The starting design is an 81-residue minibinder that rests two of its helices against a thioredoxin domain-containing protein from Pseudomonadota. All structures and all effects of sequence changes described here are computed, not measured.

Target sequence: MRRAPLTSLALCALLTLVGCGDKAWQTKDIAPLMPPLAFTLIDERGETVEAGHYRGDVTLLVFGYTHCPDVCPTTLARLAGQLRSLPAERRDDVRVLFVSVDPDRDDPERLAAYTDAFGPAIVGLTGRPAQLDALTKRYRVTYGYGDKDAAGGYAVSHPSGVFAFDRAGDARLLIRDGDGPEAVRHDLERLLTEEG

Starting binder sequence: MNLFEKLLEKAKADLDYGKVQETFTKLYMAIMRDPKVAPDPKYYYAFIDFAEDVKAKLDEDSMDHVFVKHMIGVMKFFLAQ

Folding the sequences together gives this model.
């Protein structure tokens, strides 16, 4: 009887040791819930691009628009800072895809000018409404357009989270504003060092 | 004083260098969410001037320096509109 409690304690201790430490994801693990990265979109040069173009990179997917008065610029600036904290030899293996859901105002030239503010790791994409609908539905996110004001402006509702895909294009993480910079760095470094 | 001016005055007087990104996020939002403030370039210049001063005091390799640098860049993008 006393041997069973000691073996149970040792097993619990082994389980806690195995389940702890650097291998746990510190941002939200979404791997079984979301499909691989797939899309057909239009890049900053006005050229059609497929998701496969970014295979081999860790890809961060962000939805927004350049007239966003809210979290889009601060999210991109935060990501740029977090990417700069990575080892130099791995920084070029991360790509941030800023997908504009406002194609009427965010043409390729405007997207290029906007993403240039955040450095070369951030790439602007947009597409036809059907292409944007397919992508947003794939990741269970929504966007919508507000009423036009007298100056012709309108708000766009969009998600604020960042979807992370590994080098194979598999959806792995959801990064949110509440995730601290060391948690994001830890998880990005782990994605970058995994054998794809 | 509008919210941006109140926040800027507080930050100039006593910036918490443990909360640089939060501070500049709040300053940014105080401009962009106020339809009376967002169209007026003087608030963008006030943001940029303060951001440049803070950036100069930050380690160039820090996440905070990079964040502030890019917030300056996006404010300049909006000024060019």
């Amino acid at each position: 009887m006393r041997r069973a409690p000691l073996t149970s304690l040792a097993l619990c201790a082994l389980l806690t040791l195995v389940g702890c430490g650097d291998k746990a994801w510190q941002t939200k693990d979404i791997a079984p819930l979301m499909p691989p990265l797939a899309f057909t979109l239009i890049d900053e040069r006005g050229e059609t691009v497929e998701a496969g173009h970014y295979r081999g990179d860790v890809t961060l997917l962000v939805f927004g628009y350049t007239h966003c008065p809210d979290v889009c610029p601060t999210t991109l600036a935060r990501l740029a800072g977090q990417l700069r904290s990575l080892p130099a030899e791995r920084r070029d293996d991360v790509r941030v895809l800023f997908v504009s859901v406002d194609p009427d105002r965010d043409d390729p030239e405007r997207l290029a000018a906007y993403t240039d503010a955040f450095g070369p790791a951030i790439v602007g994409l947009t597409g036809r409404p059907a292409q944007l609908d397919a992508l947003t539905k794939r990741y269970r996110v929504t966007y919508g357009y507000g009423d036009k004001d007298a100056a012709g402006g309108y708000a766009v509702s969009h998600p604020s989270g960042v979807f992370a895909f590994d080098r194979a294009g598999d959806a792995r993480l959801l990064i949110r504003d509440g995730d601290g910079p060391e948690a994001v760095r830890h998880d990005l470094e782990r994605l970058l060092t995994e054998e794809g | 004083m509008n919210l941006f001016e109140k926040l800027l005055e507080k930050a100039k007087a006593d910036l918490d260098y443990g909360k640089v990104q939060e501070t500049f996020t709040k300053l940014y939002m105080a401009i962009m969410r106020d339809p009376k403030v967002a169209p007026d370039p003087k608030y963008y210049y006030a943001f940029i001037d303060f951001a440049e001063d803070v950036k100069a005091k930050l380690d160039e390799d820090s996440m905070d320096h990079v964040f502030v640098k890019h917030m300056i860049g996006v404010m300049k993008f909006f000024l060019a509109q």

Binder helix 2 covers the target loop around P69. Its Y28 hydrogen-bonds to the backbone of target C68, M29 and M32 lie against the loop, and R33 forms a salt bridge with target D70. Binder helix 4 follows the target helix from P73 to S85, presenting M63, V66, F67, H70, M71 and V74. Binder H70, V74, F77 and Q81 reach a neighboring helical stretch of the target, from R110 to F118. Each variant is made from the best design so far, called the parent, and compared with it.

V74S, in binder helix 4, leaves predicted binding about the same. Valine touches target P73 and F118, while serine keeps only F118, and a few contacts shift elsewhere. The position seems to tolerate a small polar side chain, but the substitution is not kept.

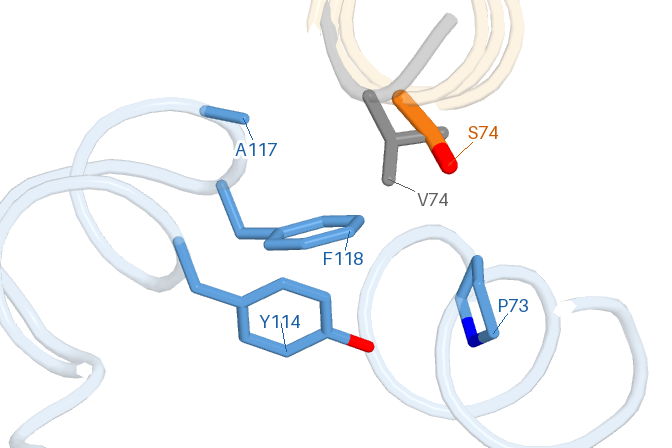
V74S beside target P73, Y114, A117 and F118, with the old side chain in gray, the new one in orange and target residues in blue. These views use one predicted model apiece and draw its polar contacts as dashes; a bond that most other predictions lack is treated as absent in the text.

M63E, near the start of helix 4, makes no appreciable difference to predicted binding. Glutamate stays against target G81, Q82 and S85, gives up P181, and adds a hydrogen bond to S85 and a salt bridge with R185. These polar bonds may only repay the cost of taking a charge partly out of water. The parent keeps M63.

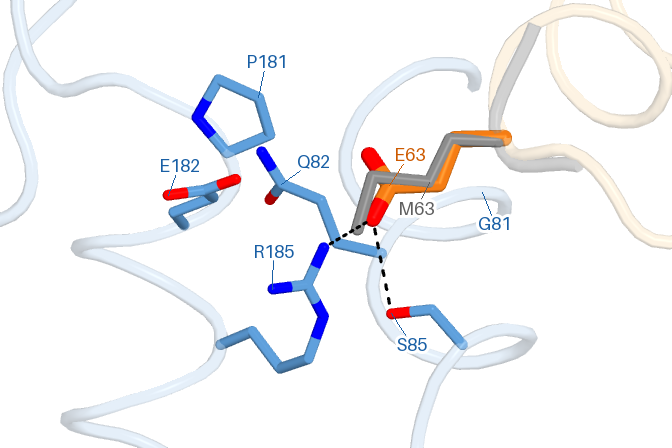
M63E with target G81, Q82, S85, P181, E182 and R185.

With F78M, toward the other end of helix 4, the binder is predicted to bind more weakly. Phenylalanine only grazes target T66, C68 and P73, and methionine retains just the faint contact with T66. Such light contacts explain little, although a rigid ring may fill this edge better than a flexible chain. The variant is dropped.

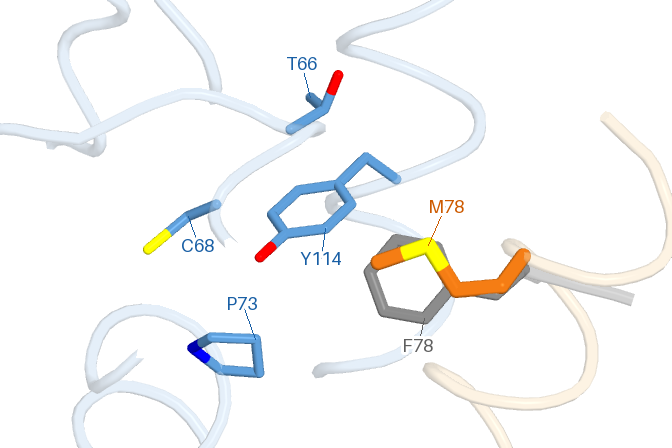
F78M near target T66, C68, P73 and Y114.

The variant combining Q21Y in helix 2 with F67W and H70M in helix 4 is predicted to bind far more weakly. In the parent, Q21 brushes target R78, F67 lies on T74, A77 and R78, and H70 hydrogen-bonds to the backbone of A117. The variant cannot be placed reliably, so its contacts are unknown. Tryptophan may be too bulky, and methionine's side chain cannot donate that hydrogen bond, but neither effect is isolated. The parent stands.

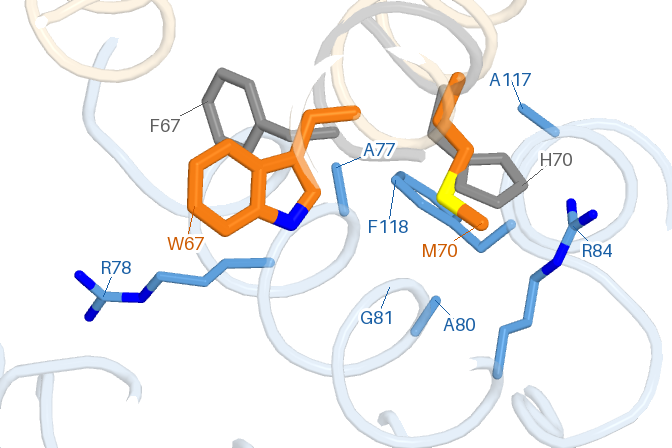
H70M and F67W among target A77, R78, A80, G81, R84, A117 and F118.

F67M alone is predicted to bind more weakly and is set aside. Methionine reaches the same target residues, T74, A77 and R78, and binder Q21 and M63 even gain contacts with target R78 and R185. The contacts therefore do not account for the loss. Possibly the flat phenyl ring fits this helix face more closely.

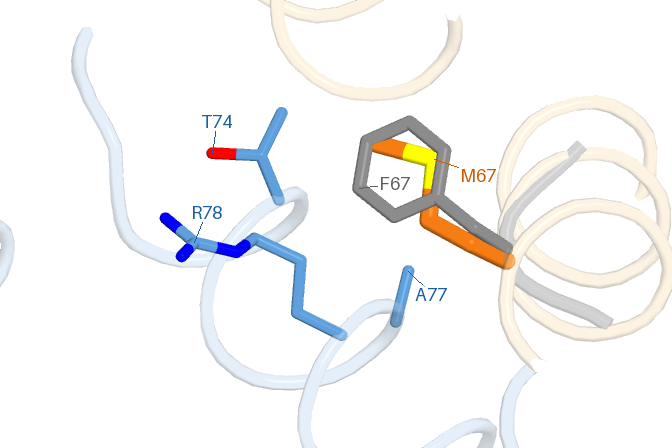
F67M against target T74, A77 and R78.

F78Y gives a binder that is predicted to bind more tightly. Where phenylalanine only skims the target, tyrosine hydrogen-bonds to the backbone of T66, and binder Y28 also gains contact with target D70. Taken with F78M, this suggests that the position suits an aromatic ring, which can hold a hydroxyl within reach of the loop backbone. This variant becomes the parent.

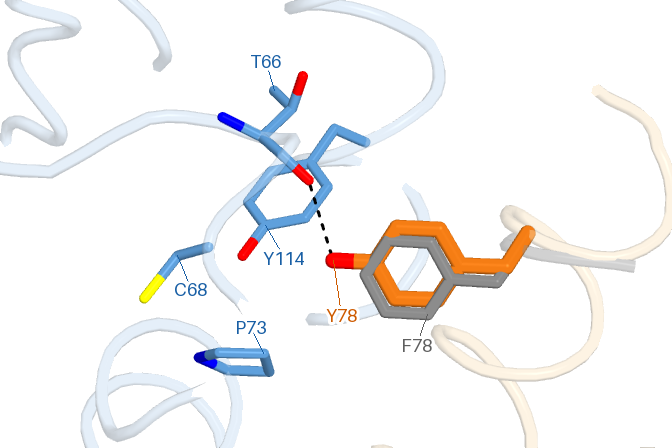
F78Y near target T66, C68, P73 and Y114.

Next door in helix 4, F77S is predicted to make binding far weaker. The parent's phenylalanine sits among target T66, R110, A113 and Y114, whereas the serine variant has no dependable bound position. Serine probably leaves this broad patch uncovered, and because it is the only substitution, F77 looks like an anchor of the interface. Phenylalanine stays.

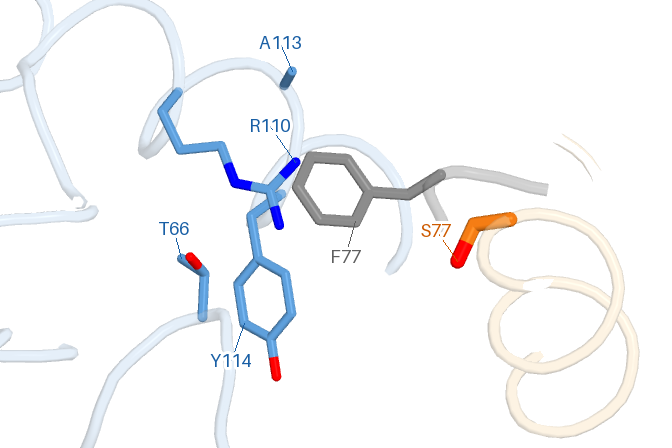
F77S with target T66, R110, A113 and Y114.

Together, M29F, M32F and Y78D yield a variant predicted to bind far more weakly. In the parent, M29 touches target D70 and V71, M32 touches P69, and Y78 bonds to the T66 backbone. The variant's placement is uncertain. The new rings could crowd the loop, and aspartate is probably too short to replace tyrosine, but the causes cannot be separated. None is kept.

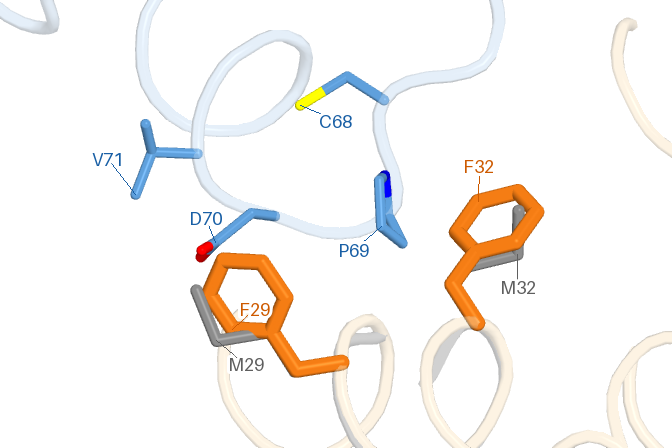
M29F and M32F, overlaid on the parent's pose, with target C68, P69, D70 and V71.

Predicted binding is essentially unchanged by M29K in helix 2. Lysine still lies against target D70 and now forms a salt bridge with it, but loses methionine's contact with V71. Trading a nonpolar contact for a charge pair appears to come out even, and M29 remains.

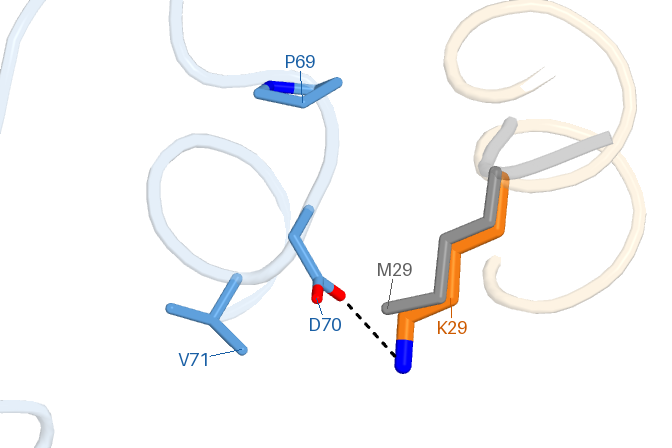
M29K beside target P69, D70 and V71.

M63E, now on the parent carrying Y78, is again predicted to bind about as tightly as its parent. Glutamate loses target P181 and hydrogen-bonds to S85 as before, this time without the R185 salt bridge. Either side chain seems acceptable here, and the parent is unchanged.

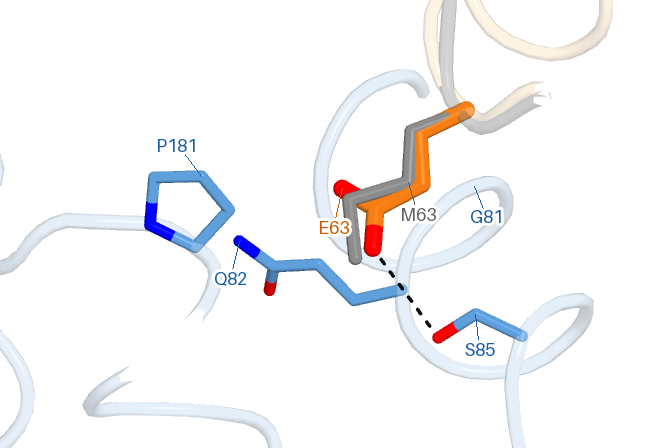
M63E with target G81, Q82, S85 and P181.

A variant with Y28R, M71W and F77M is predicted to bind far more weakly and is discarded. It alters both contacting helices: the parent's Y28 holds the target loop at C68 to D70, M71 meets T74 and A77, and F77 covers the patch around Y114. No trustworthy bound arrangement emerges. Losing the rings at 28 and 77 or adding bulk at 71 could each contribute.

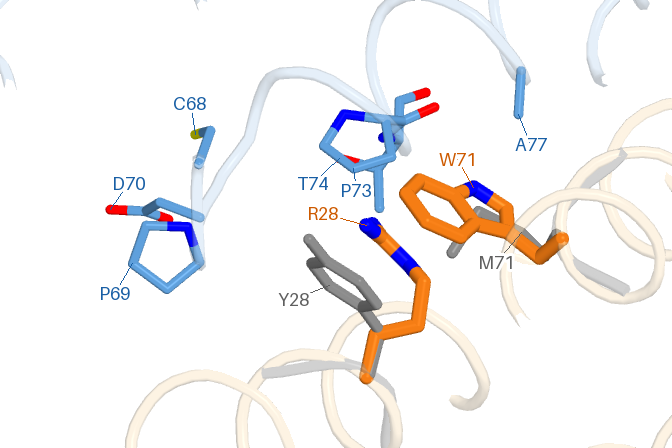
Y28R and M71W, overlaid on the parent's pose, with target C68, P69, D70, P73, T74 and A77.

R33G, D61E and F77I in combination also weaken predicted binding greatly. In the parent, R33 pairs with target D70, and D61, in the loop before helix 4, pairs with target R84. The variant's contacts cannot be read with confidence. Glycine removes a charge and may loosen helix 2, while branched isoleucine may fit poorly where the ring sits, though neither can be singled out. The parent is retained.

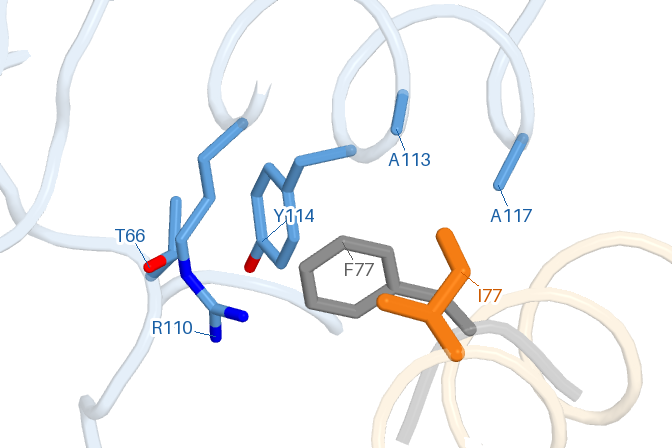
F77I among target T66, R110, A113, Y114 and A117.

With Y28V, R33Q and D61E, the binder is predicted to bind far more weakly. V28 loses the hydrogen bond to target C68 and the contacts with D70 and P73, and scarcely reaches P69. Q33 touches P69 but makes no salt bridge with D70, and binder M29 loses target V71. E61 preserves the salt bridge with R84. The pattern suggests a loosened hold on the target loop, without identifying one responsible substitution. The variant is not carried forward.

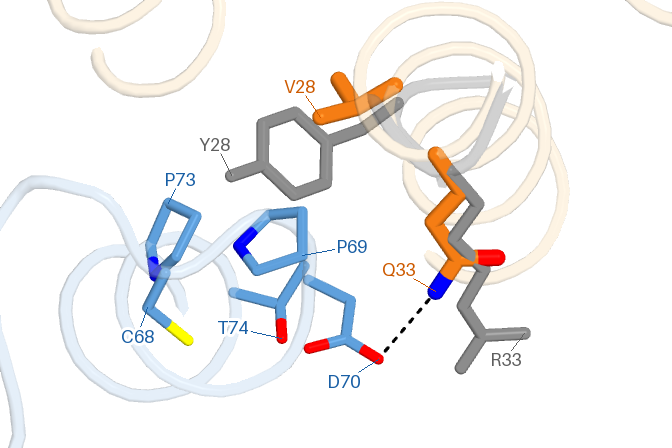
Y28V and R33Q beside target C68, P69, D70, P73 and T74.

Much weaker binding is predicted for R33K, D61E and F77P together, so the parent stays. Lysine and glutamate conserve the charges that pair with target D70 and R84, but the variant's position is too uncertain to tell whether the pairs survive. Proline removes the ring that meets target Y114 and may distort helix 4. That reading agrees with F77S, although proline is not tested alone.

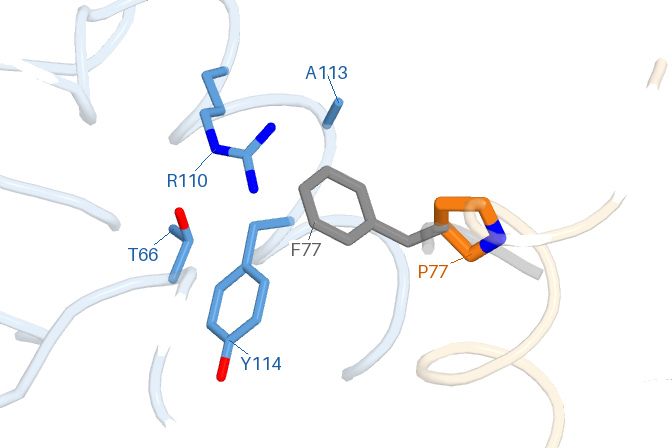
F77P, overlaid on the parent's pose, with target T66, R110, A113 and Y114.

The variant with L15P, M63E and H70S is predicted to bind far more tightly and becomes the parent. Position 15 lies in a binder loop and has no consistent target contact before or after. E63 again exchanges target P181 for a hydrogen bond to S85. S70 loses A80 but keeps histidine's contacts with A77 and F118 and its bond to the A117 backbone. These modest changes do not explain so large a gain. Since M63E alone is neutral, the gain presumably involves one or both of the others. Proline might stiffen the loop, and serine might let the helix settle more comfortably.

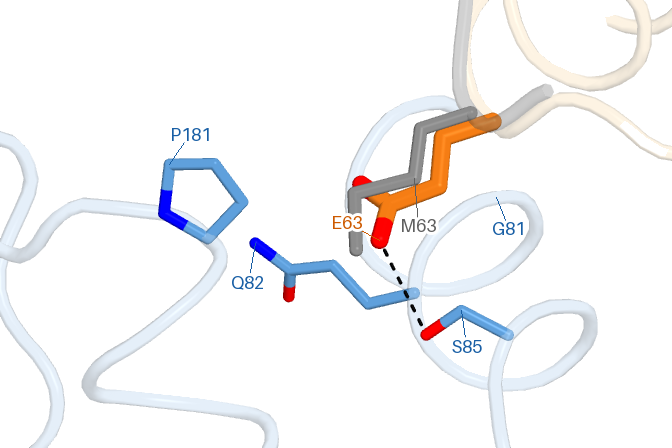
M63E against target G81, Q82, S85 and P181.

Y28W, S70V and V74M together give a variant predicted to bind more weakly. W28 hydrogen-bonds to the backbone of target P69 instead of C68 and adds T74, while M74 extends to Y114 and A117. V70 still touches A77 and F118 but loses the bond to A117. Binder M32, R33 and Y78 gain contacts on the target loop, whereas E63 loses target S85 and F67 loses T74. The extra packing may not make up for the lost hydrogen bonds, though no substitution is isolated. The parent is kept.

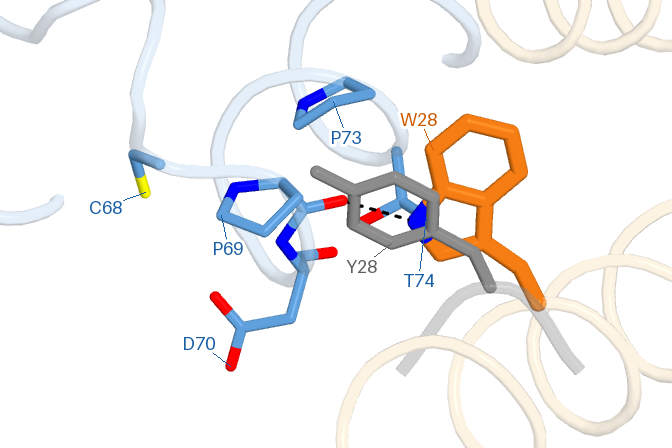
Y28W with target C68, P69, D70, P73 and T74.

The best design overall carries L15P, M63E, H70S and F78Y. It is predicted to bind far more tightly than the starting design, and its interface is modelled with confidence.

Final binder sequence: MNLFEKLLEKAKADPDYGKVQETFTKLYMAIMRDPKVAPDPKYYYAFIDFAEDVKAKLDEDSEDHVFVKSMIGVMKFYLAQ

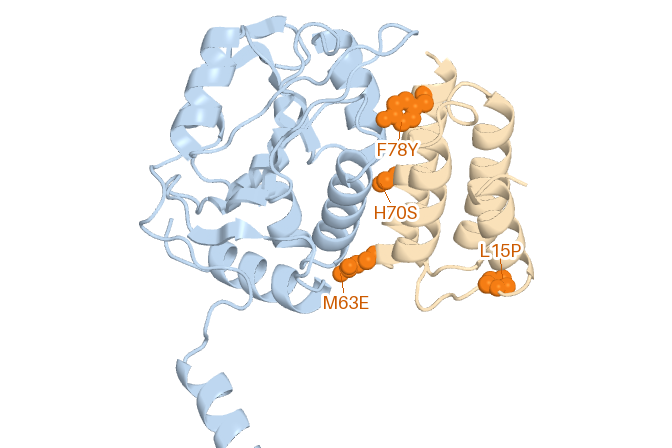
The final complex, with the target in pale blue, the binder in pale orange and the side chains that differ from the start as orange spheres.

The predictions favor a binder that holds the target's T66 to D70 loop while laying a helix along the adjoining helical surface. The clearest preferences are aromatic: binder F77 against target R110, A113 and Y114, F67 against T74, A77 and R78, and Y78 bonding to the T66 backbone. Combined substitutions give less direct support for Y28 bonding to the C68 backbone, a positive residue at 33 facing D70, and a small hydrogen-bond donor at 70 facing the A117 backbone. Serine at 70 is favored in company with P15 and E63, so the three are best kept together.

There is more freedom at binder positions 29, 63 and 74, where lysine, glutamate and serine, respectively, each leave predicted binding about level. The predictions disfavor serine at 77 and methionine at 67 or 78, as well as every tested combination that replaces Y28 or F77 or puts tryptophan at 67 or 71. Added contacts or salt bridges do not by themselves bring tighter predicted binding, which seems to depend more on well-fitted rings and hydrogen bonds to the target's backbone.